# Shaping a minibinder against a MarR family regulator

One phenylalanine stands out on this target, a MarR family transcriptional regulator from an Erysipelotrichaceae bacterium. All three helices of the starting design, a 71-residue minibinder, meet at its ring. The structures and binding effects described here all come from computational prediction, with none measured by experiment.

Target sequence: MVDQPLSQQLSMAMDNIKRAQKHMRKVFNTDDKPLFLLMHFDEVAQGGSIKISALKEALGVTAAAATQFVKRLEHFGYVQRELDHSDRRIINVYLSPKGIETVNQTKACFGLALNGLVEDLGQEDTKTLIRLLNKTSIYLEKEFLK

Starting binder: QSPSSSSLAAALDFILTNLFFDEEFAKEYAKGFFEDDDDANDEVIEEFYELLKYIFKNAADYLARILRDLQ

Predicted complex (target, then binder):
């Protein structure tokens, strides 16, 4: 029996996913580590070293905020700072060995997590989900974003 | 060698946060970075929150690149 409007059913379905996500966060403490910052650093630095001034520009923030970004990653041992050999006023930031390992593990987990979902949904339903998510993205871009 | 359940959950959380932006989570996440920092002020905290919104918005492009490279 389908008595509720589709808009309400859609809202409830998304809320169910959000609740499951919040439950996972509590069970596994997924927000204890600055993984969002680490993965973004890896993307911006393209797996390499980046000057802190270039990082500030890439992040689009003030020096204070860029420093906090680096301090947080450094606190967890994910990045290291090094004075430039030719100009000691320049600070280079790069992934530590622990940072590299964590990035690689997280990337592998992205594939494993998504493949697990694909296997559970099956190929036909997964293709439909992808199509509908893409259509939703186009709607949002057209109506609300530029 | 094998990823832990915590690592898999963190990856799913990253993916789901990209799909379902949670403003409250992002604000709490940003505030958590400054609880031990006496030099932080509201302007720095707000700028960091805006950075997190940018990171979450661009996570889909990063994920797409990762998945392409796994082929």
């Amino acid at each position: 029996m389908v008595d509720q409007p589709l808009s309400q059913q859609l809202s409830m379905a998304m809320d169910n996913i959000k609740r499951a996500q919040k439950h996972m966060r509590k069970v596994f403490n997924t927000d204890d580590k600055p993984l969002f910052l680490l993965m973004h650093f890896d993307e911006v630095a393209q797996g390499g070293s980046i000057k802190i001034s270039a990082l500030k520009e890439a992040l689009g923030v003030t020096a204070a905020a860029a420093t906090q970004f680096v301090k947080r990653l450094e606190h967890f041992g994910y990045v290291q700072r090094e004075l430039d050999h030719s100009d000691r006023r320049i600070i280079n930031v790069y992934l530590s060995p622990k940072g590299i390992e964590t990035v690689n593990q997280t990337k592998a987990c992205f594939g494993l997590a998504l493949n697990g979902l694909v296997e559970d949904l099956g190929q036909e339903d997964t293709k439909t989900l992808i199509r509908l998510l893409n259509k939703t993205s186009i709607y949002l871009e057209k109506e609300f974003l530029k | 060698q094998s990823p832990s359940s915590s690592s898999l959950a963190a990856a799913l959380d990253f993916i789901l946060t990209n799909l379902f932006f949670d403003e409250e989570f992002a604000k709490e996440y940003a505030k958590g970075f400054f609880e031990d920092d006496d030099d932080a002020n509201d302007e720095v905290i707000e700028e960091f929150y805006e950075l997190l919104k940018y990171i979450f918005k661009n996570a889909a492009d990063y994920l797409a690149r990762i998945l392409r490279d796994l082929q």

That phenylalanine is target F36. Binder helix 1 lies between target M24 and F110, helix 2 crosses the loop preceding F36, and helix 3 runs past target F69, L59 and H40. Each trial mutates the best design so far, called the incumbent, and is compared with it.

## The hydrophobic surface and its rim

Trial 1 combines F14Y, E47P, L52A and L70N, and predicted affinity falls. In the incumbent, binder F14 rests on target F36, M39 and F110, and binder E47 hydrogen-bonds to target T62, while both leucines only graze the target. The mutant has no reliable pose. Proline could remove the bonds to T62 and distort helix 3, but the four effects cannot be separated.

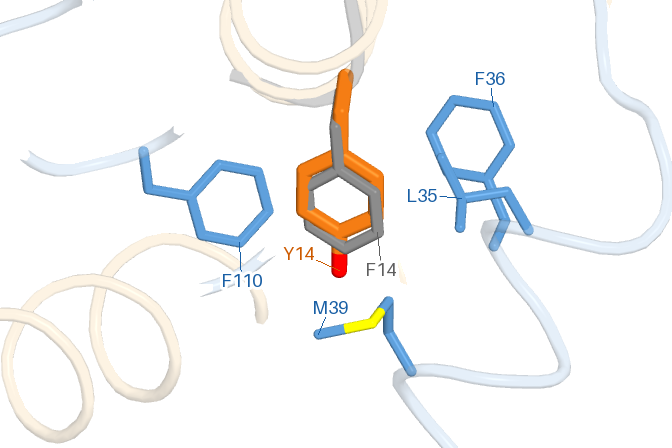
F14Y near target L35, F36, M39 and F110, with the old side chain gray, the new one orange and target residues blue. In every panel, a dashed line is a polar contact in that particular model; the text goes by what most predictions agree on, which may be fewer bonds.

Trial 2 introduces S7E and F25Y, and the design is predicted to bind more tightly. Glutamate in helix 1 keeps the serine's hydrogen bond to target Q105. In helix 2, tyrosine stays against target R25 and D31, leaves F36 and gains a hydrogen bond to D31. A hydroxyl plausibly suits this charged rim, although neither mutation is tested alone. Both enter the incumbent.

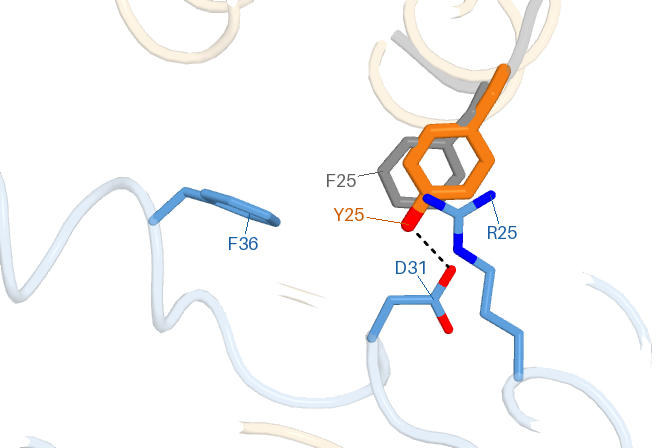
F25Y beside target R25, D31 and F36.

In trial 3, L70N alone increases predicted affinity. The leucine near the end of helix 3 leans on target K107, which asparagine scarcely reaches. Farther away, binder F33 gains contact with target F76 and a backbone hydrogen bond to R72, and binder F34 moves from target Q68 to F69. The benefit may come from this resettling, since the local contacts do not explain it. N70 is kept.

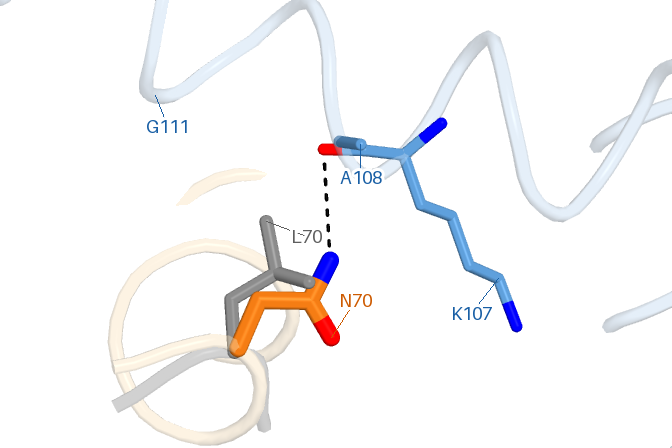
L70N with target K107, A108 and G111.

## The faces of helices 1 and 3

Trial 4 makes F34H, L51F, F56Q and L63G, for a large predicted loss. All four original side chains lie against target aromatics: binder F34 and L51 on F69, F56 on F36, and L63 on F110. No dependable pose emerges for the mutant. Losing so much hydrophobic cover, with a flexible glycine inside helix 3, is a likely cause.

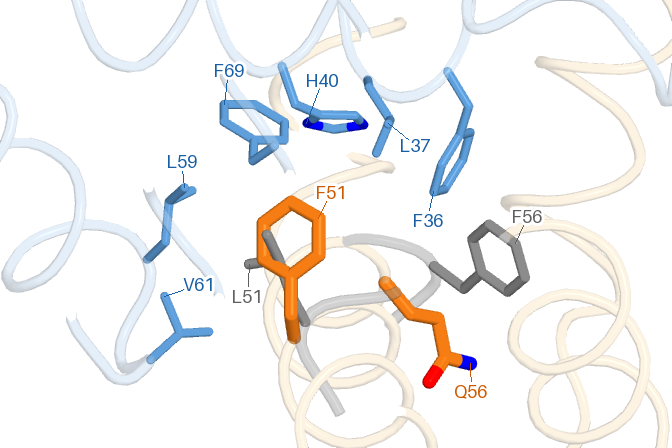
L51F and F56Q among target F36, L37, H40, L59, V61 and F69.

With D13Q, L51Y, L52V and L67F in trial 5, predicted affinity decreases. Binder D13 forms a salt bridge with target R25 and hydrogen bonds with Q21 and T30, whereas neutral glutamine merely touches Q21. Binder Y51 trades target F69 for L37 and a hydrogen bond to H40. Position 52 stays marginal, and binder F67 covers target F110 and L114 as leucine does. The broken polar network is a reasonable suspect, though it is not isolated.

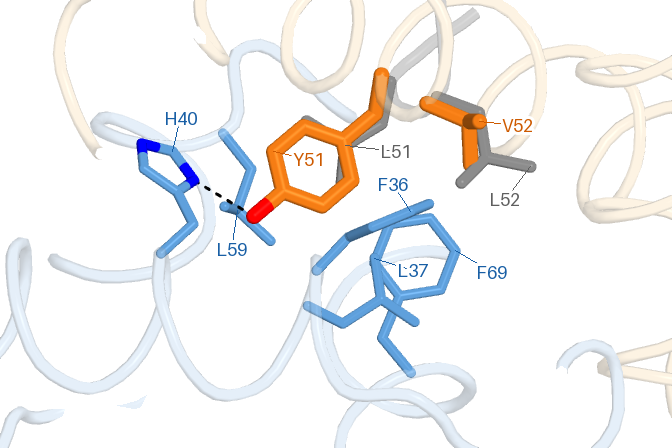
L51Y and L52V near target F36, L37, H40, L59 and F69.

The conservative pair L8V and D13E, in trial 6, is predicted to diminish binding. Binder L8 spans target C109, L112 and A113, but the shorter valine reaches only A113. Glutamate preserves the salt bridge to target R25 while losing the hydrogen bond to T30 and the backbone bond to Q21. The start of helix 1 also slips off target F28. Side-chain length appears to matter at one or both positions.

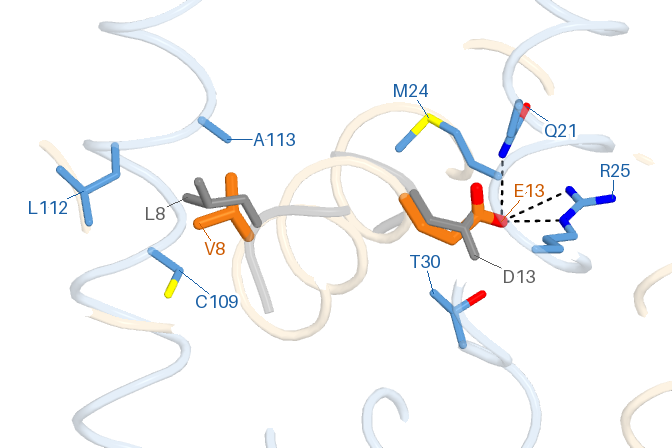
D13E and L8V with target Q21, M24, R25, T30, C109, L112 and A113.

Trial 7 tests F14Y alone, and predicted affinity is essentially unchanged. The ring keeps target F36, M39 and F110 and adds L35, but the hydroxyl finds no hydrogen bond on the target. This suggests that the other mutations account for the predicted loss in trial 1. The incumbent retains F14.

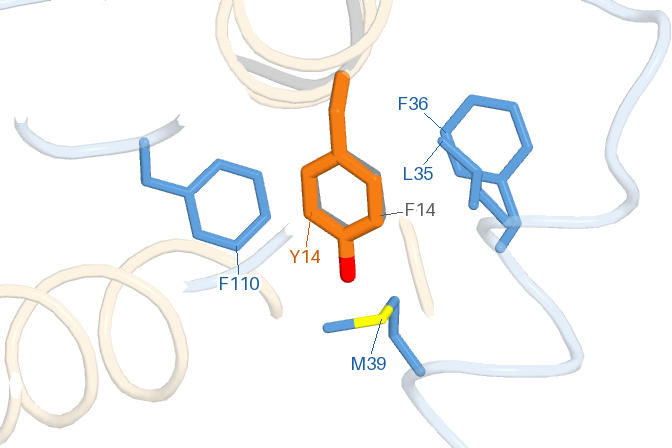
F14Y against target L35, F36, M39 and F110.

V44T, in trial 8, makes no appreciable difference to predicted binding. Valine and threonine have nearly the same branched shape, and each sits in helix 3 against target Q68. The new hydroxyl forms no bond across the interface, and the incumbent stands.

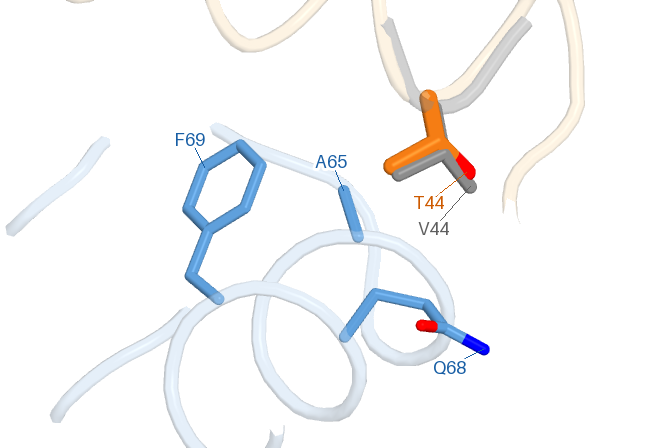
V44T near target A65, Q68 and F69.

## Beside target Q21 and R25

Trial 9 makes L16S, and the design is predicted to bind more weakly. Serine still touches target Q21 and even adds a hydrogen bond to it. However, binder D13 loses its backbone bond to Q21, and both A10 and D13 lose contact with target T30. Leucine's bulk may help seat helix 1, a role that a small polar group cannot fill.

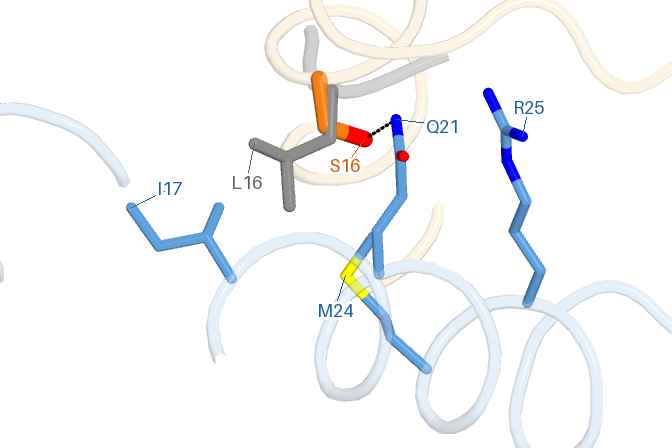
L16S with target I17, Q21, M24 and R25.

Trial 10 tries T17Y and gives a predicted loss. Binder T17 hydrogen-bonds to target Q21 and R25 while touching F36. Tyrosine lies against R25 and F36 without those bonds, and binder I55 loses contact with F36. A broad, rigid ring may fit poorly where the helices converge.

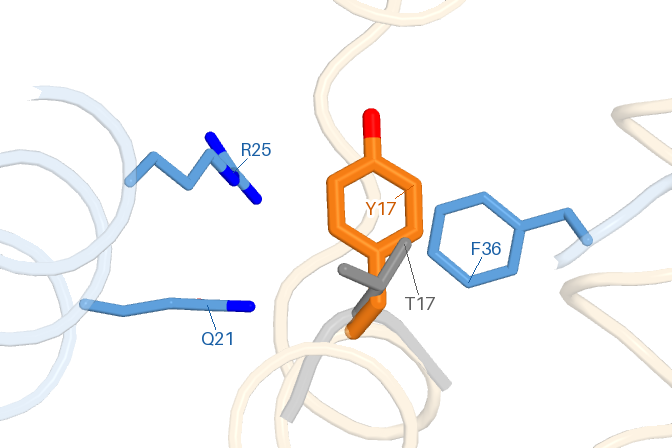
T17Y beside target Q21, R25 and F36.

In trial 11, T17M is predicted to boost binding. Methionine also gives up the threonine's hydrogen bonds and contacts only target F36, so losing those bonds cannot by itself explain the tyrosine result. A slender, flexible side chain probably adapts better to the aromatic surface. Binder D22 now forms a salt bridge with target R25, and binder Y29 gains contact with target P34 and a bond to the F36 backbone. M17 joins the incumbent.

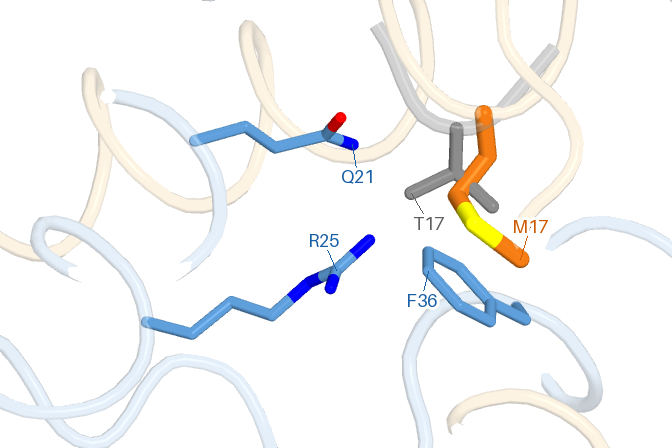
T17M beside target Q21, R25 and F36.

## The flanks and the aromatic contacts

Trial 12 brings together S5P, N41T, V44T and Y54R, and predicted affinity rises. Proline, well suited to the start of a helix, keeps the serine's contact with target F28. Binder position 41, in a loop, has no lasting target contact, and position 44 touches target A65 before and after. Binder Y54 only brushes target H40, whereas arginine hydrogen-bonds to the backbone of target L59 and G60. Its long reach to backbone carbonyls is an attractive explanation, but an unproven one. All four mutations are carried forward.

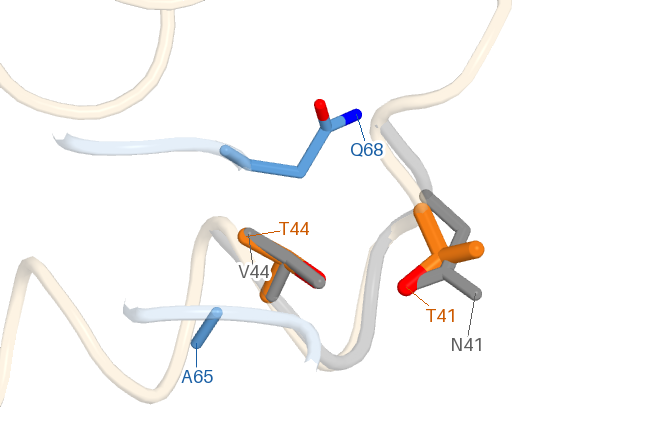
V44T and N41T, with target A65 and Q68.

Under L12A, F56A, Y62Q and L67K in trial 13, predicted affinity falls sharply. Binder A12 retains target M24 but loses A113, and A56 no longer reaches target F36. Binder Q62 hardly meets target E43, and K67 abandons target F110 and L114, a nonpolar patch ill suited to a charge. Binder L63 loses F110 as well. The combined loss of packing probably unseats the binder.

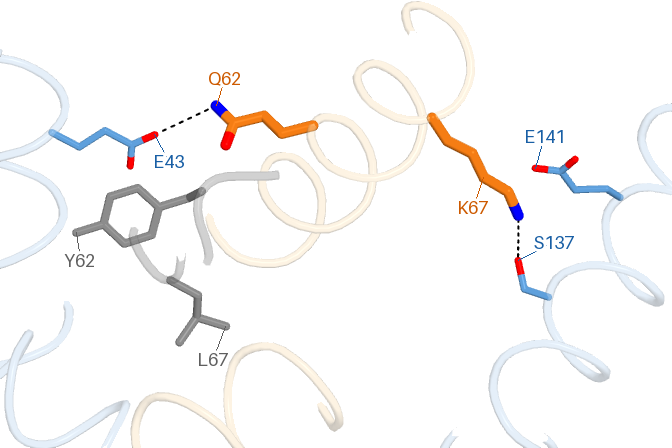
L67K and Y62Q, with the old binder laid onto the new pose and target E43, S137 and E141 drawn.

Trial 14, D42E, leaves predicted affinity about level. Neither acid makes a persistent target contact from this position in helix 3, so the extra methylene has little to act on. D42 stays.

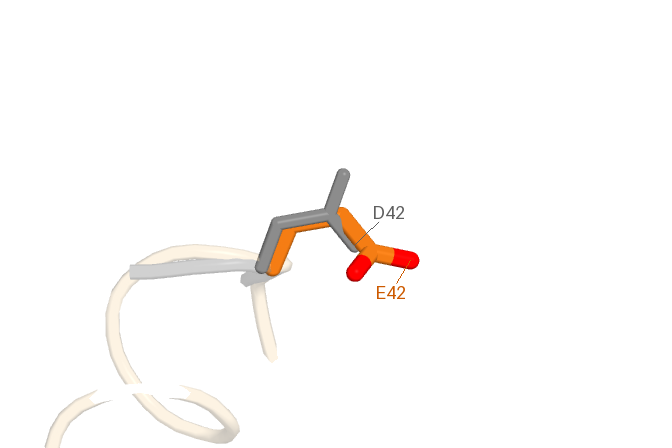
D42E, with no target residue close enough to be drawn.

Trial 15 changes helix 2 with Y25E, Y29F, F33L and F34G, and predicted affinity decreases steeply. Binder Y29 hydrogen-bonds to the target backbone from P34 to L37, but phenylalanine, lacking the hydroxyl, holds no stable contact. Binder L33 keeps target L37 and R72 while losing P34, F69, L73 and F76, and G34 leaves target Q68 and R72. Binder E25 exchanges contact with target F36 for a salt bridge to R25, as binder D22 loses its own. The rings seem collectively to anchor this helix, and the mutations are discarded.

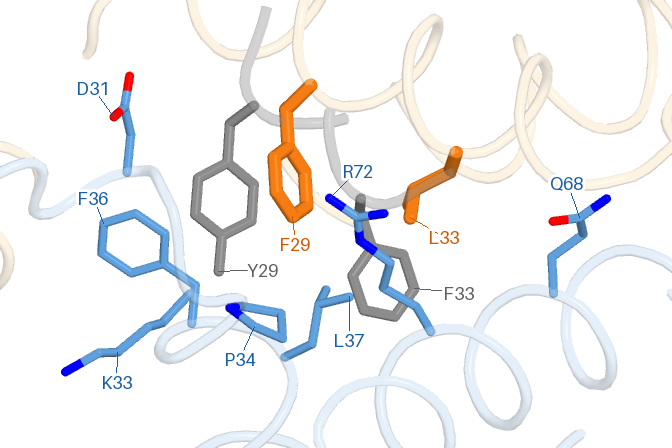
Y29F and F33L among target D31, K33, P34, F36, L37, Q68 and R72.

Trial 16 pairs F14Y with D38E, with neither a clear predicted gain nor a loss. Tyrosine again covers target F36, M39 and F110, and binder loop position 38 stays clear of the target. The salt bridge from binder R65 to target E43 disappears at no evident cost. The incumbent is unchanged.

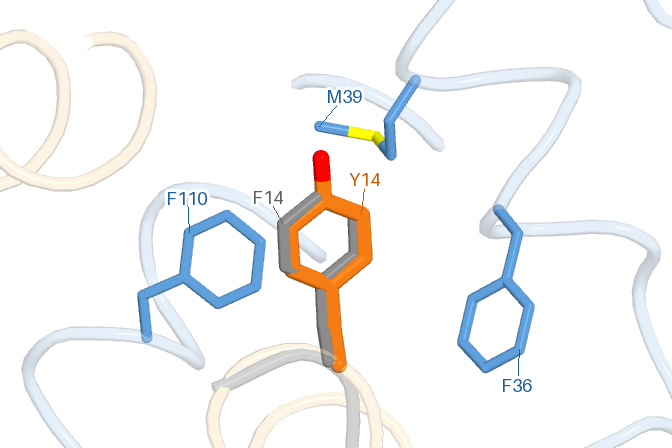
F14Y against target F36, M39 and F110.

## The assembled interface

The best design comes from trial 12 and carries S5P, S7E, M17 in place of T17, F25Y, N41T, V44T, Y54R and L70N. Its interface is modelled with confidence, and it is predicted to bind far more tightly than the starting design.

Final binder: QSPSPSELAAALDFILMNLFFDEEYAKEYAKGFFEDDDDATDETIEEFYELLKRIFKNAADYLARILRDNQ

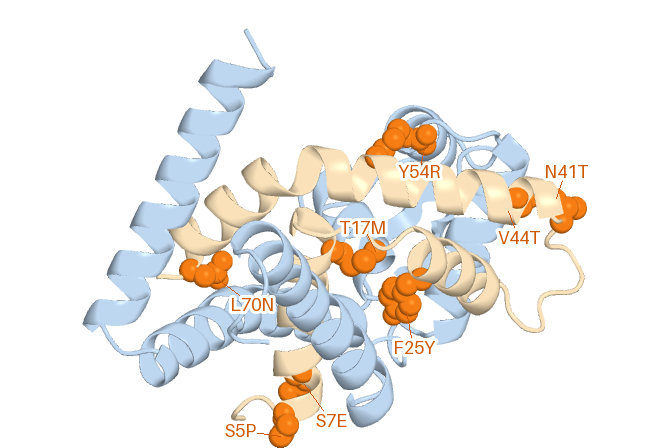
The final complex, with the target pale blue, the binder pale orange and side chains that differ from the start as orange spheres.

The predictions favor broad hydrophobic coverage of target F36 and F110. Binder position 14 accepts phenylalanine or tyrosine, and position 17 does best with methionine among the residues tried. Binder F56, L63 and L67 complete this surface, while L8 and L12 cover the patch around target A113. In helix 2, the favored arrangement has tyrosines at 25 and 29, the latter bonding to target backbone, and phenylalanines at 33 and 34 beside target R72.

Around the rim, the models favor binder D13 and D22 facing target R25, leucine at 16 against target Q21, arginine at 54 reaching the backbone of target L59 and G60, and asparagine over leucine at 70. Many of these preferences rest on contacts or grouped mutations, so they are less certain than those at 14, 16, 17 and 70. Binder positions 38, 42 and 44 tolerate conservative changes. The predictions argue against tyrosine at 17, serine at 16, stripping the rings from helix 2, and replacing several interface hydrophobes with small or charged residues, even when a new polar contact is gained.